Student: What is the target?

Tutor: It is a DUF4844 domain-containing protein from Alteromonas, possibly just one domain of it. The site spans helices and an adjoining loop, with many acidic side chains and a few hydrophobic ones.

Student: The target sequence is MEYSPLLEVQDQILVITQSTLSELKSFKDSELFAELPGSVPNEKQLLTKLLDSILDTIINGLLQNPSKLWVMETFLPVLEIMQMQDTEAKEHFGDHLEIIMDILNIESSDGFLSYYL

The starting design, a 73-residue minibinder, is RRLTEEEIEAIGRLPLPDILRLAEAALRRLPPEDRRAELQRIARIAGRVYARRNGVDRFEARDEIVRQLLAAQ

Backbone model:
């Protein structure tokens, strides 16, 4: 059996309210990665595009999938891309994923984020 | 009533026992229903600062702070 960091995630049923969805939408509509310059090279644009993809998937599917494991699965394809980025990019992206975790009341990724970031 | 991000960042520059002591004091000043969200917020911000200053994994630092604060509740 091949190891996957998802095997370490302890699933958790999430309590999702309209306030939860409103907070996610508000976060998506904020200036993501405001701490980064918007100039060339376009690191901020790449990170914003990747995080937007995650937020769109979660906003559209969370009511049908109120599960910590499902959320971590949503992160996975983007985390594989982020694993190849430099340390500063990983730190900024991790900060934003932790905000998502806070909105969703997820206290820990059980080492999942540490494996990639 | 809640700590500002700047105050939590300052706390995160302290040794871990001091982070926990100050976080516990701040949580006690909040109504019980607000404590869990504030605990997560403190652990995120202070954990990031602590991890960067001490060269440790930030997600592990967050997890340790959460675990110890929950145990104190």
């Amino acid at each position: 059996m091949e190891y996957s960091p998802l095997l370490e995630v302890q699933d958790q049923i999430l309590v999702i309210t309209q306030s939860t969805l409103s907070e996610l939408k508000s976060f998506k509509d904020s200036e993501l990665f405001a701490e980064l310059p918007g100039s060339v090279p376009n690191e901020k644009q790449l990170l914003t595009k990747l995080l937007d993809s995650i937020l769109d998937t979660i906003i559209n599917g969370l009511l049908q999938n109120p599960s910590k494991l499902w959320v971590m699965e949503t992160f996975l394809p983007v985390l594989e891309i982020m694993q190849m980025q430099d340390t500063e990019a990983k730190e900024h992206f991790g900060d934003h994923l932790e905000i998502i975790m806070d909105i969703l009341n997820i206290e820990s990724s059980d080492g999942f984020l540490s494996y990639y970031l | 009533r809640r700590l500002t991000e700047e105050e939590i960042e300052a706390i995160g520059r302290l040794p871990l026992p001091d982070i926990l002591r100050l976080a516990e004091a701040a949580l006690r000043r909040l109504p019980p229903e607000d404590r869990r969200a504030e605990l997560q917020r403190i652990a995120r911000i202070a954990g990031r600062v602590y991890a960067r200053r001490n060269g440790v994994d930030r997600f592990e630092a967050r997890d340790e702070i959460v675990r110890q604060l929950l145990a104190a509740q």

How do they meet?

Tutor: Mainly through the binder's third and fourth helices. All structures and binding effects here are computed estimates that experiments would have to confirm. Each round edits the parent, meaning the best binder so far.

Student: We begin with L20R/Q40E/F59R. Leu20 has no steady contact, Gln40 rests against target Glu107, and Phe59 against target Glu98, Leu113, Ser114 and Leu117. True or false: these edits would favor binding.

Tutor: False; predicted binding is far worse, with no reliable pose. Losing the ring beside the target's leucines or adding an acid near Glu107 could each hurt, but the edits can't be separated.

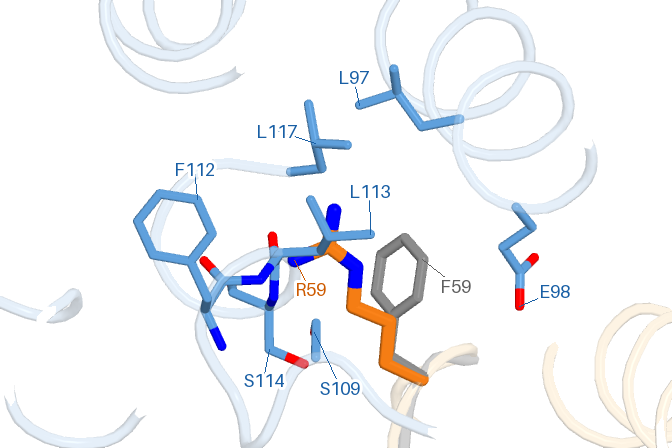
F59R laid onto the parent's pose near target Glu98, Leu113 and Leu117, with the old side chain gray, the new one orange and target residues blue. These views use one predicted model apiece and draw its polar contacts as dashes; the discussion ignores those that don't recur across predictions.

Student: Binder Arg62 forms salt bridges with target Glu98 and Asp102 and hydrogen bonds to the backbone of Ile106 and Glu107. Does R62D damage the interface?

Tutor: Yes, binding likely suffers greatly, and no clear pose emerges. Aspartate probably repels those acids, and it cannot donate the hydrogen bonds.

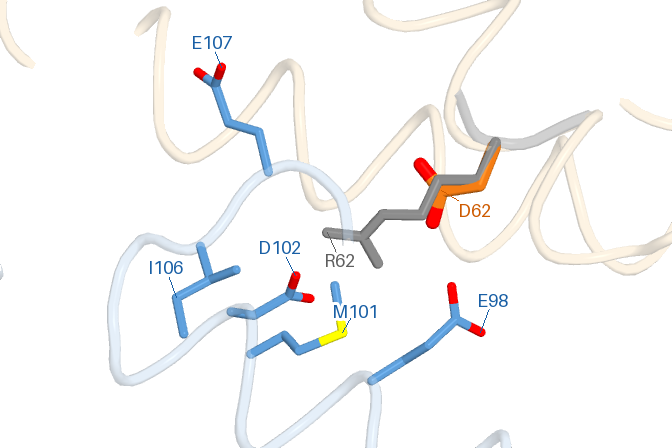
R62D laid onto the parent's pose, with target Glu98, Asp102, Ile106 and Glu107.

Student: Predict the consequence of R36A/R58I/R62E. Besides Arg62, this replaces Arg36, paired with target Glu107, and Arg58, which pairs with target Asp95, touches Gly94 and bonds to the Glu91 backbone.

Tutor: Probably weaker engagement. The binder sits differently, and none of the new residues holds a steady contact. Removing so much positive charge plausibly unseats it, though no single edit can be blamed.

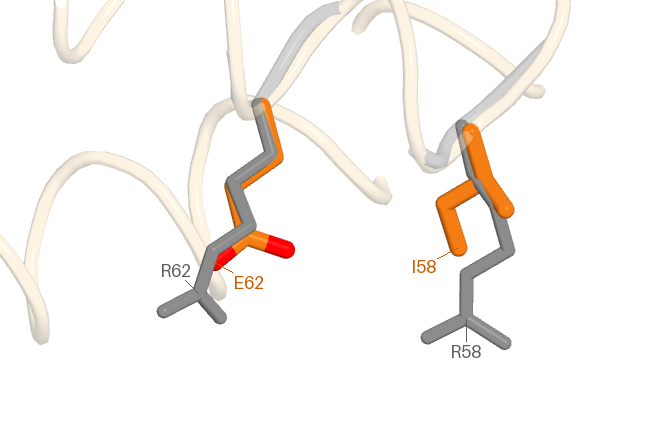
R58I/R62E with the old binder laid onto the new pose, where no target residue is close enough to draw.

Student: Asp57, in a binder loop, hydrogen bonds to target Ser114. Quick check on D57T: gain, loss or wash?

Tutor: A large predicted loss, leaving the pose uncertain. Threonine's hydroxyl may be a poor substitute for the carboxylate accepting that bond.

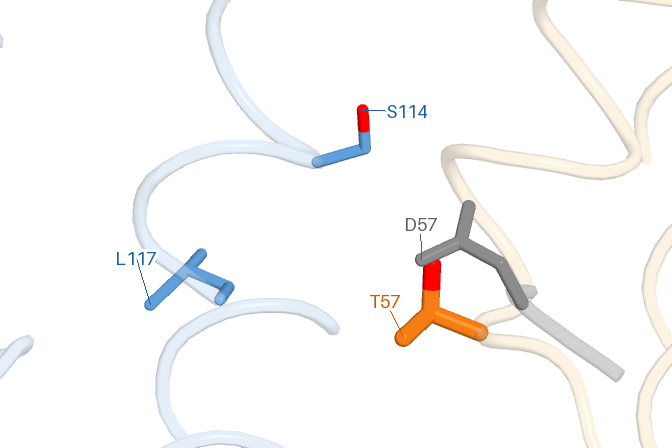
D57T with target Ser114 and Leu117.

Student: Would R62K, at the arginine linking the target's acids and loop backbone, be a step backward?

Tutor: Yes, predicted binding worsens, and the placement is unreliable. Lysine keeps the charge, so arginine's broad guanidinium group, which can bond in several directions at once, seems to matter too.

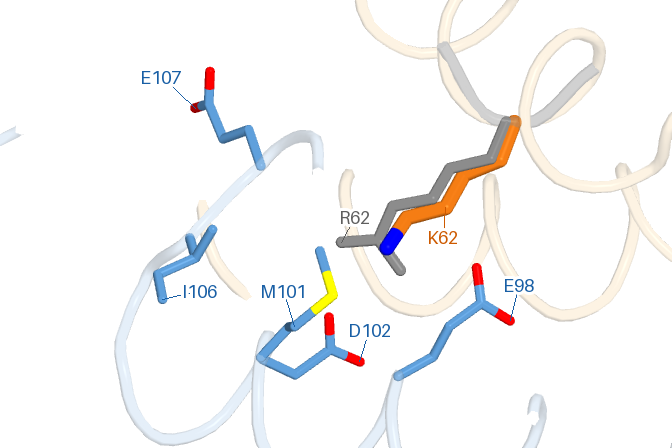
R62K with target Glu98, Asp102, Ile106 and Glu107.

Student: Arg44, in the binder's third helix, lies against target Glu98 and forms a salt bridge with Asp102. What's the verdict on R44L?

Tutor: Unfavorable: much weaker predicted binding, without a settled pose. Leucine presumably leaves those carboxylates facing a greasy group with no charge to offset theirs.

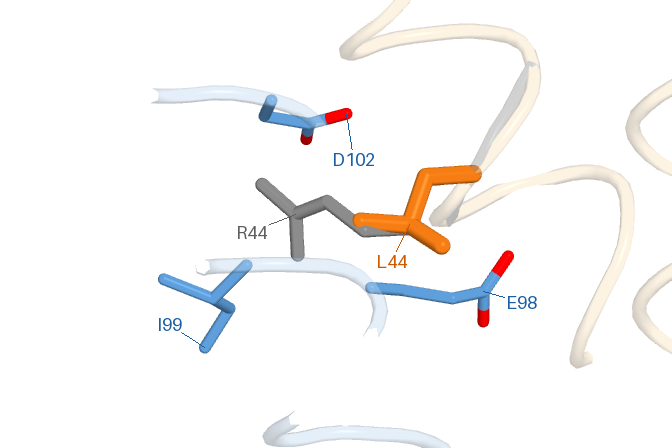
R44L laid onto the parent's pose, with target Glu98, Ile99 and Asp102.

Student: Back to binder Asp57 and its bond to target Ser114. True or false: D57Q would favor binding.

Tutor: False; it is expected to disfavor binding strongly, with no dependable pose. Threonine and glutamine can both hydrogen bond, which suggests that aspartate's particular charge or geometry counts.

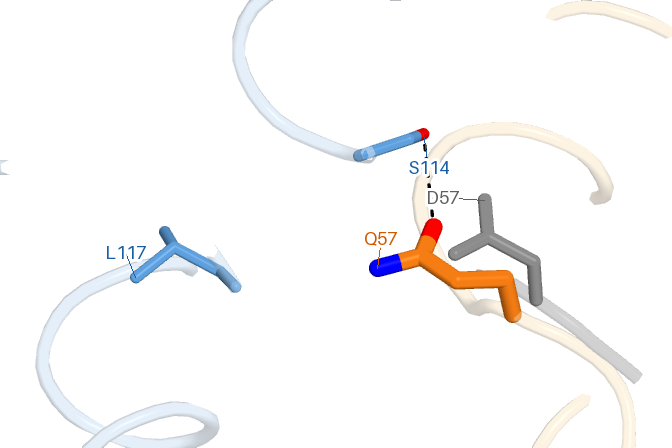
D57Q with target Ser114 and Leu117.

Student: Can you tell me whether F59Y damages the interface? The binder's ring sits against target Glu98, Leu113, Ser114 and Leu117.

Tutor: It likely benefits binding instead, and becomes the parent. Tyrosine keeps the same neighbors, so an aromatic ring appears to suit this patch. The contacts don't explain the gain.

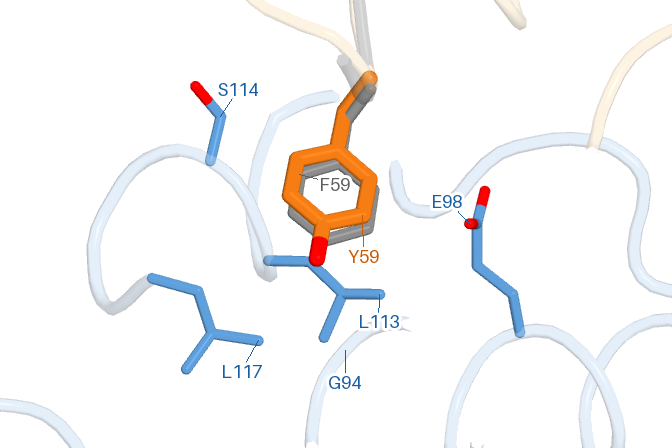
F59Y with target Glu98, Leu113, Ser114 and Leu117.

Student: Leu70, in the binder's fourth helix, only grazes target Glu107. What does L70R do for engagement?

Tutor: Probably strengthens it, and the edit is kept. Arg70 lies along Glu107 and forms a salt bridge, while binder Arg36 now touches target Asn105. A long cationic side chain seems to make use of an acid that leucine could not.

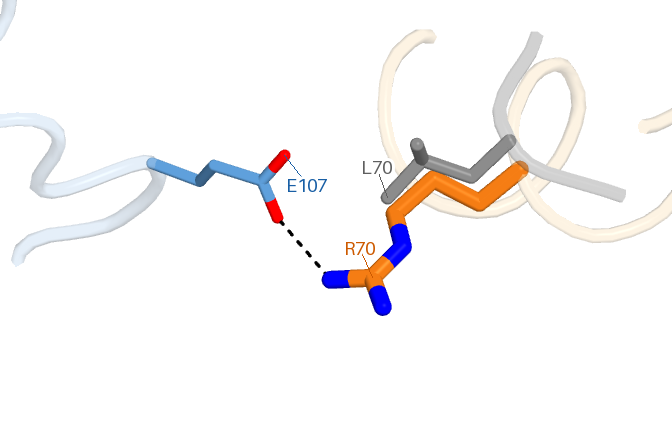
L70R with target Glu107.

Student: Next is Y59F/V66R/A72S. Tyr59 covers the patch around target Leu113, Val66 touches target Glu107, and Ala72 has no steady partner. Gain, loss or wash?

Tutor: A predicted gain, all carried forward. Arg66 pairs with target Asp102 and hydrogen bonds to Asn105, Phe59 adds target Gly94, and Ser72 makes no lasting contact. Binder Gln40 shifts from Glu107 to Asp102, and Arg62 loses its Glu98 bridge. The added charge is a plausible cause, but no edit is isolated.

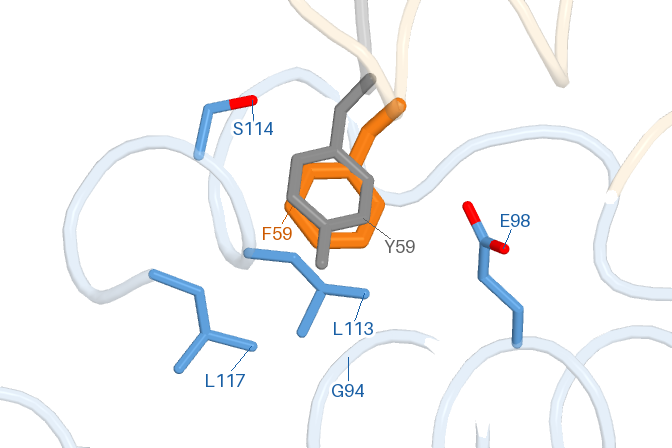
Y59F with target Gly94, Glu98, Leu113 and Leu117.

Student: Binder Arg36 now only brushes target Asp102, Ile103 and Asn105. Would R36Y be a step backward?

Tutor: No, in the predictions it is more like standing still, so the parent stays. Tyr36 leans on and hydrogen bonds to Asn105, but binder Arg66 loses its Asp102 bridge. These changes may cancel.

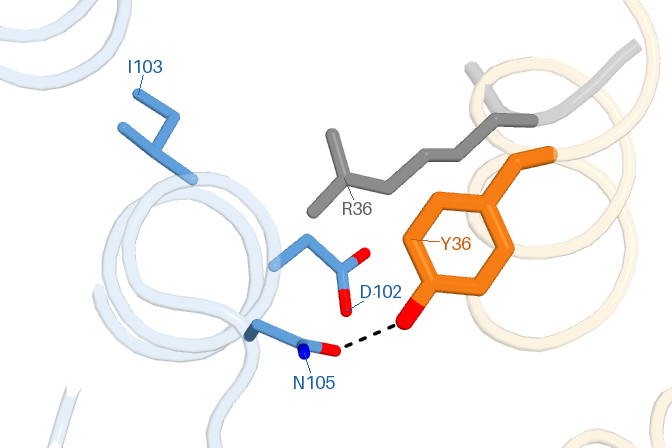
R36Y with target Asp102, Ile103 and Asn105.

Student: And the verdict on R36Q, at that same lightly engaged arginine?

Tutor: Unfavorable: far weaker predicted binding. Gln36 hydrogen bonds to target Glu107, while binder Gln40 and Arg44 lose contacts with Asp102, and Arg62 regains its Glu98 bridge. Since tyrosine is tolerated, lost charge alone can't explain it; a larger side chain may help hold the arrangement.

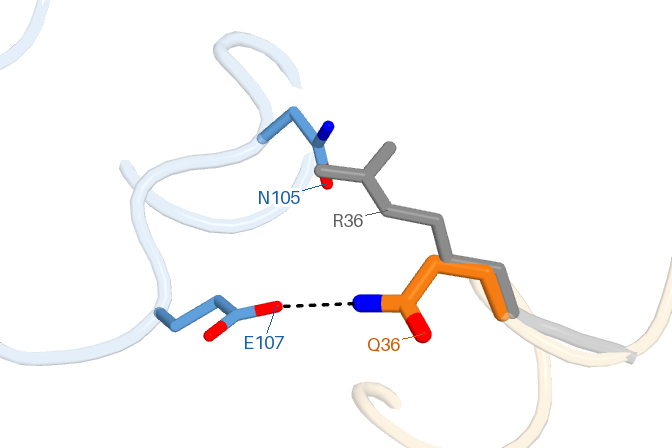
R36Q with the old binder laid onto the new pose, showing target Asn105 and Glu107.

Student: Binder Asp63 touches and hydrogen bonds to Ser108 in the target's loop. True or false: D63I would favor binding.

Tutor: False; predicted binding falls sharply. Ile63 presses against target Glu107 and Ser108 without the hydrogen bond, and binder Arg70 loses its Glu107 bridge. Hydrophobic bulk may crowd this polar loop.

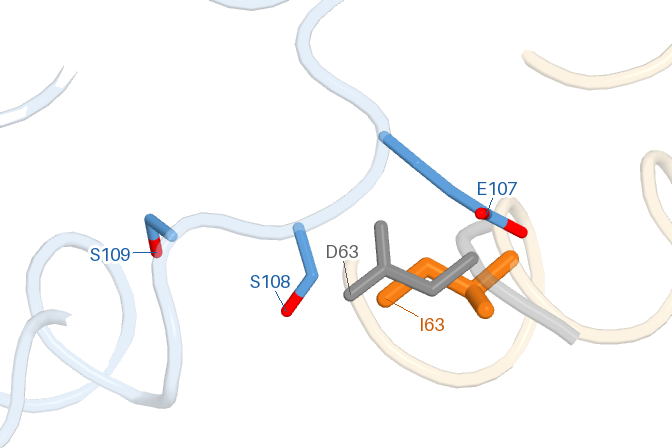
D63I with target Glu107, Ser108 and Ser109.

Student: Does D63L, replacing that same partner of target Ser108, damage the interface?

Tutor: Yes, binding likely suffers badly, and no trustworthy pose remains. Leucine branches farther out than isoleucine, so the trouble is probably their shared greasy bulk.

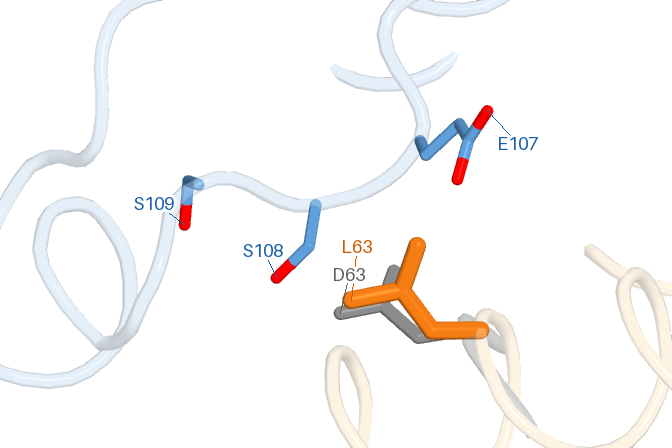
D63L laid onto the parent's pose, with target Glu107, Ser108 and Ser109.

Student: Arg48, in the binder's third helix, forms a salt bridge with target Asp95. Predict the consequence of R48E.

Tutor: Probably much weaker engagement. Glu48 sits near target Glu91 and Asp95, apparently turning attraction into repulsion. Binder Arg44 also loses its snug fit against Glu98 and Asp102.

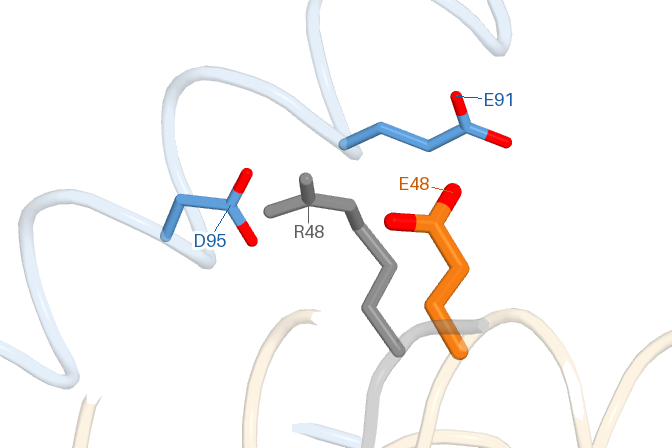
R48E with target Glu91 and Asp95.

Student: Now R44N/R52V/R58E. Arg44 pairs with target Asp102 and touches Glu98 and Ile99, Arg52 pairs with Glu91, and Arg58 pairs with Asp95 and Glu98 while bonding to the Glu91 backbone. Gain, loss or wash?

Tutor: A heavy predicted loss, with no convincing pose. The binder probably gives up too much positive charge along the acidic helix, though each edit's share is unknown.

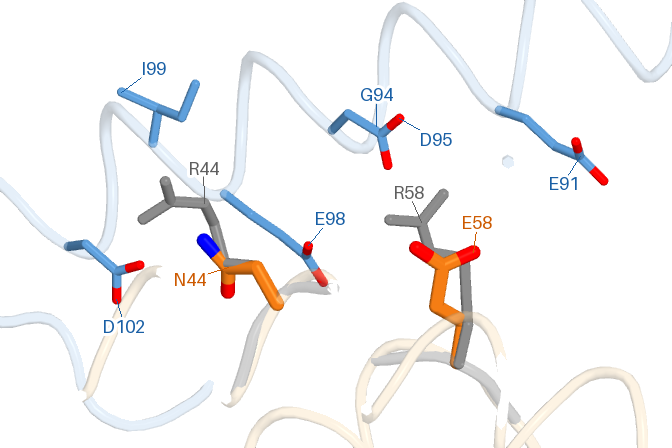
R44N/R58E laid onto the parent's pose, with target Glu91, Asp95, Glu98 and Asp102.

Student: Would D63E be a step backward, given binder Asp63's bond to target Ser108?

Tutor: No, predicted binding stays about level, and the parent is unchanged. Glu63 keeps the Ser108 bond but lies near the like charge of target Glu107. A flexible polar side chain seems tolerable here, without offering an advantage.

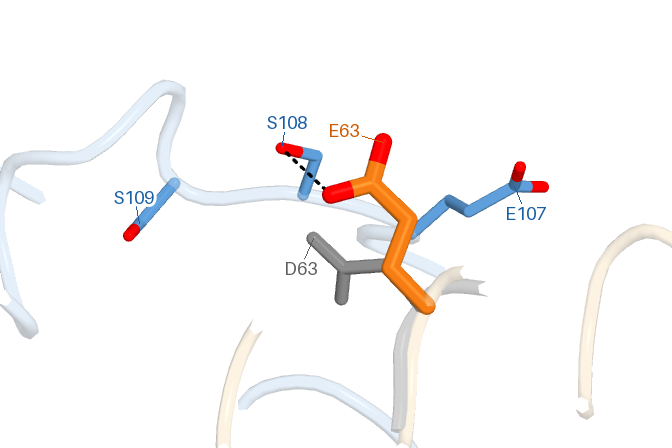
D63E with target Glu107, Ser108 and Ser109.

Student: What's the verdict on D63G, which removes the side chain bonded to target Ser108?

Tutor: Favorable: stronger predicted binding, making this the parent. Gly63 just skims target Glu107, and binder Glu60 takes over bonding to Ser108. Binder Arg36 gains a salt bridge with target Glu23, although Arg70 loses its own with Glu107. Clearing space may let the target's loop settle closer, which fits the poor showing of isoleucine and leucine.

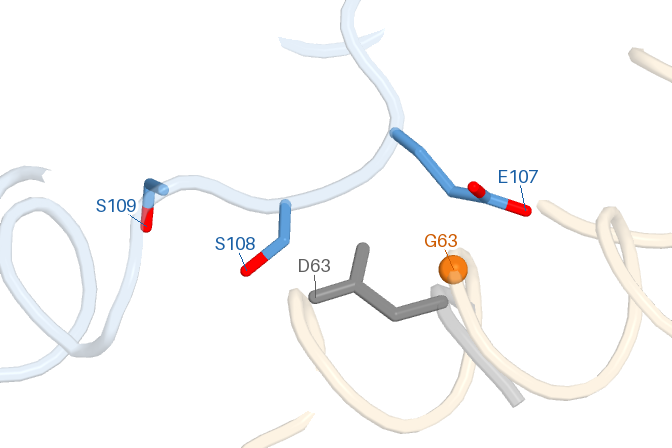
D63G with target Glu107, Ser108 and Ser109.

Student: Binder Arg48 now lies against target Glu91 while pairing with Asp95. True or false: R48Y would favor binding.

Tutor: False; predicted binding is far weaker. Tyr48 hardly reaches Glu91 and has no Asp95 bridge, and binder Arg44 slips off Glu98 and Ile99. Taken with R48E, this suggests the position needs positive charge.

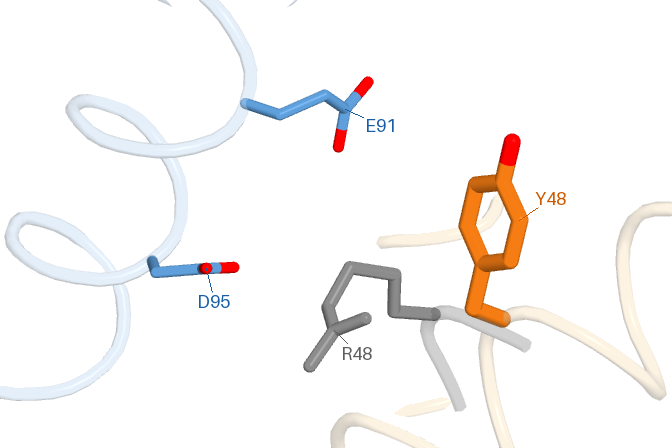
R48Y with target Glu91 and Asp95.

Student: Which design comes out best overall?

Tutor: The one carrying D63G/V66R/L70R/A72S, with Phe59 restored. Its predicted binding is far better than the starting design's, and its modelled interface is confident.

Its sequence is RRLTEEEIEAIGRLPLPDILRLAEAALRRLPPEDRRAELQRIARIAGRVYARRNGVDRFEARGEIRRQLRASQ

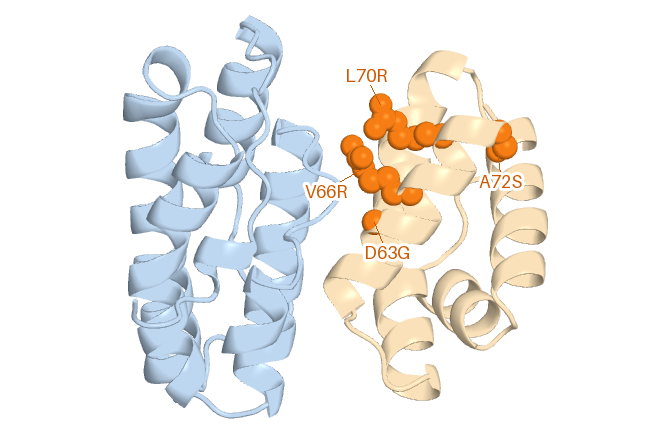
The final complex, with the target pale blue, the binder pale orange and side chains that differ from the start as orange spheres.

Student: So what does this target want from a binder?

Tutor: The predictions favor arginines facing its acidic helix. Binder Arg44 and Arg62 pair with target Asp102, and Arg48 with Asp95; every replacement tried at those positions is predicted to weaken binding, even lysine at 62. Binder Arg58 pairs with Asp95 and Glu98, and Arg66 with Asp102, though neither is edited alone. Arg66 and Arg70 both end up bonded to target Asn105.

They also favor an aromatic ring at binder position 59 against target Leu113 and Leu117, aspartate at 57 for Ser114, and glycine at 63, with Glu60 bonding to the target's loop. Position 36 accepts arginine or, in the parent tested, tyrosine. They disfavor glutamine at 36, threonine or glutamine at 57, hydrophobic bulk at 63, and acidic or uncharged replacements for the arginines at 44, 48 and 62.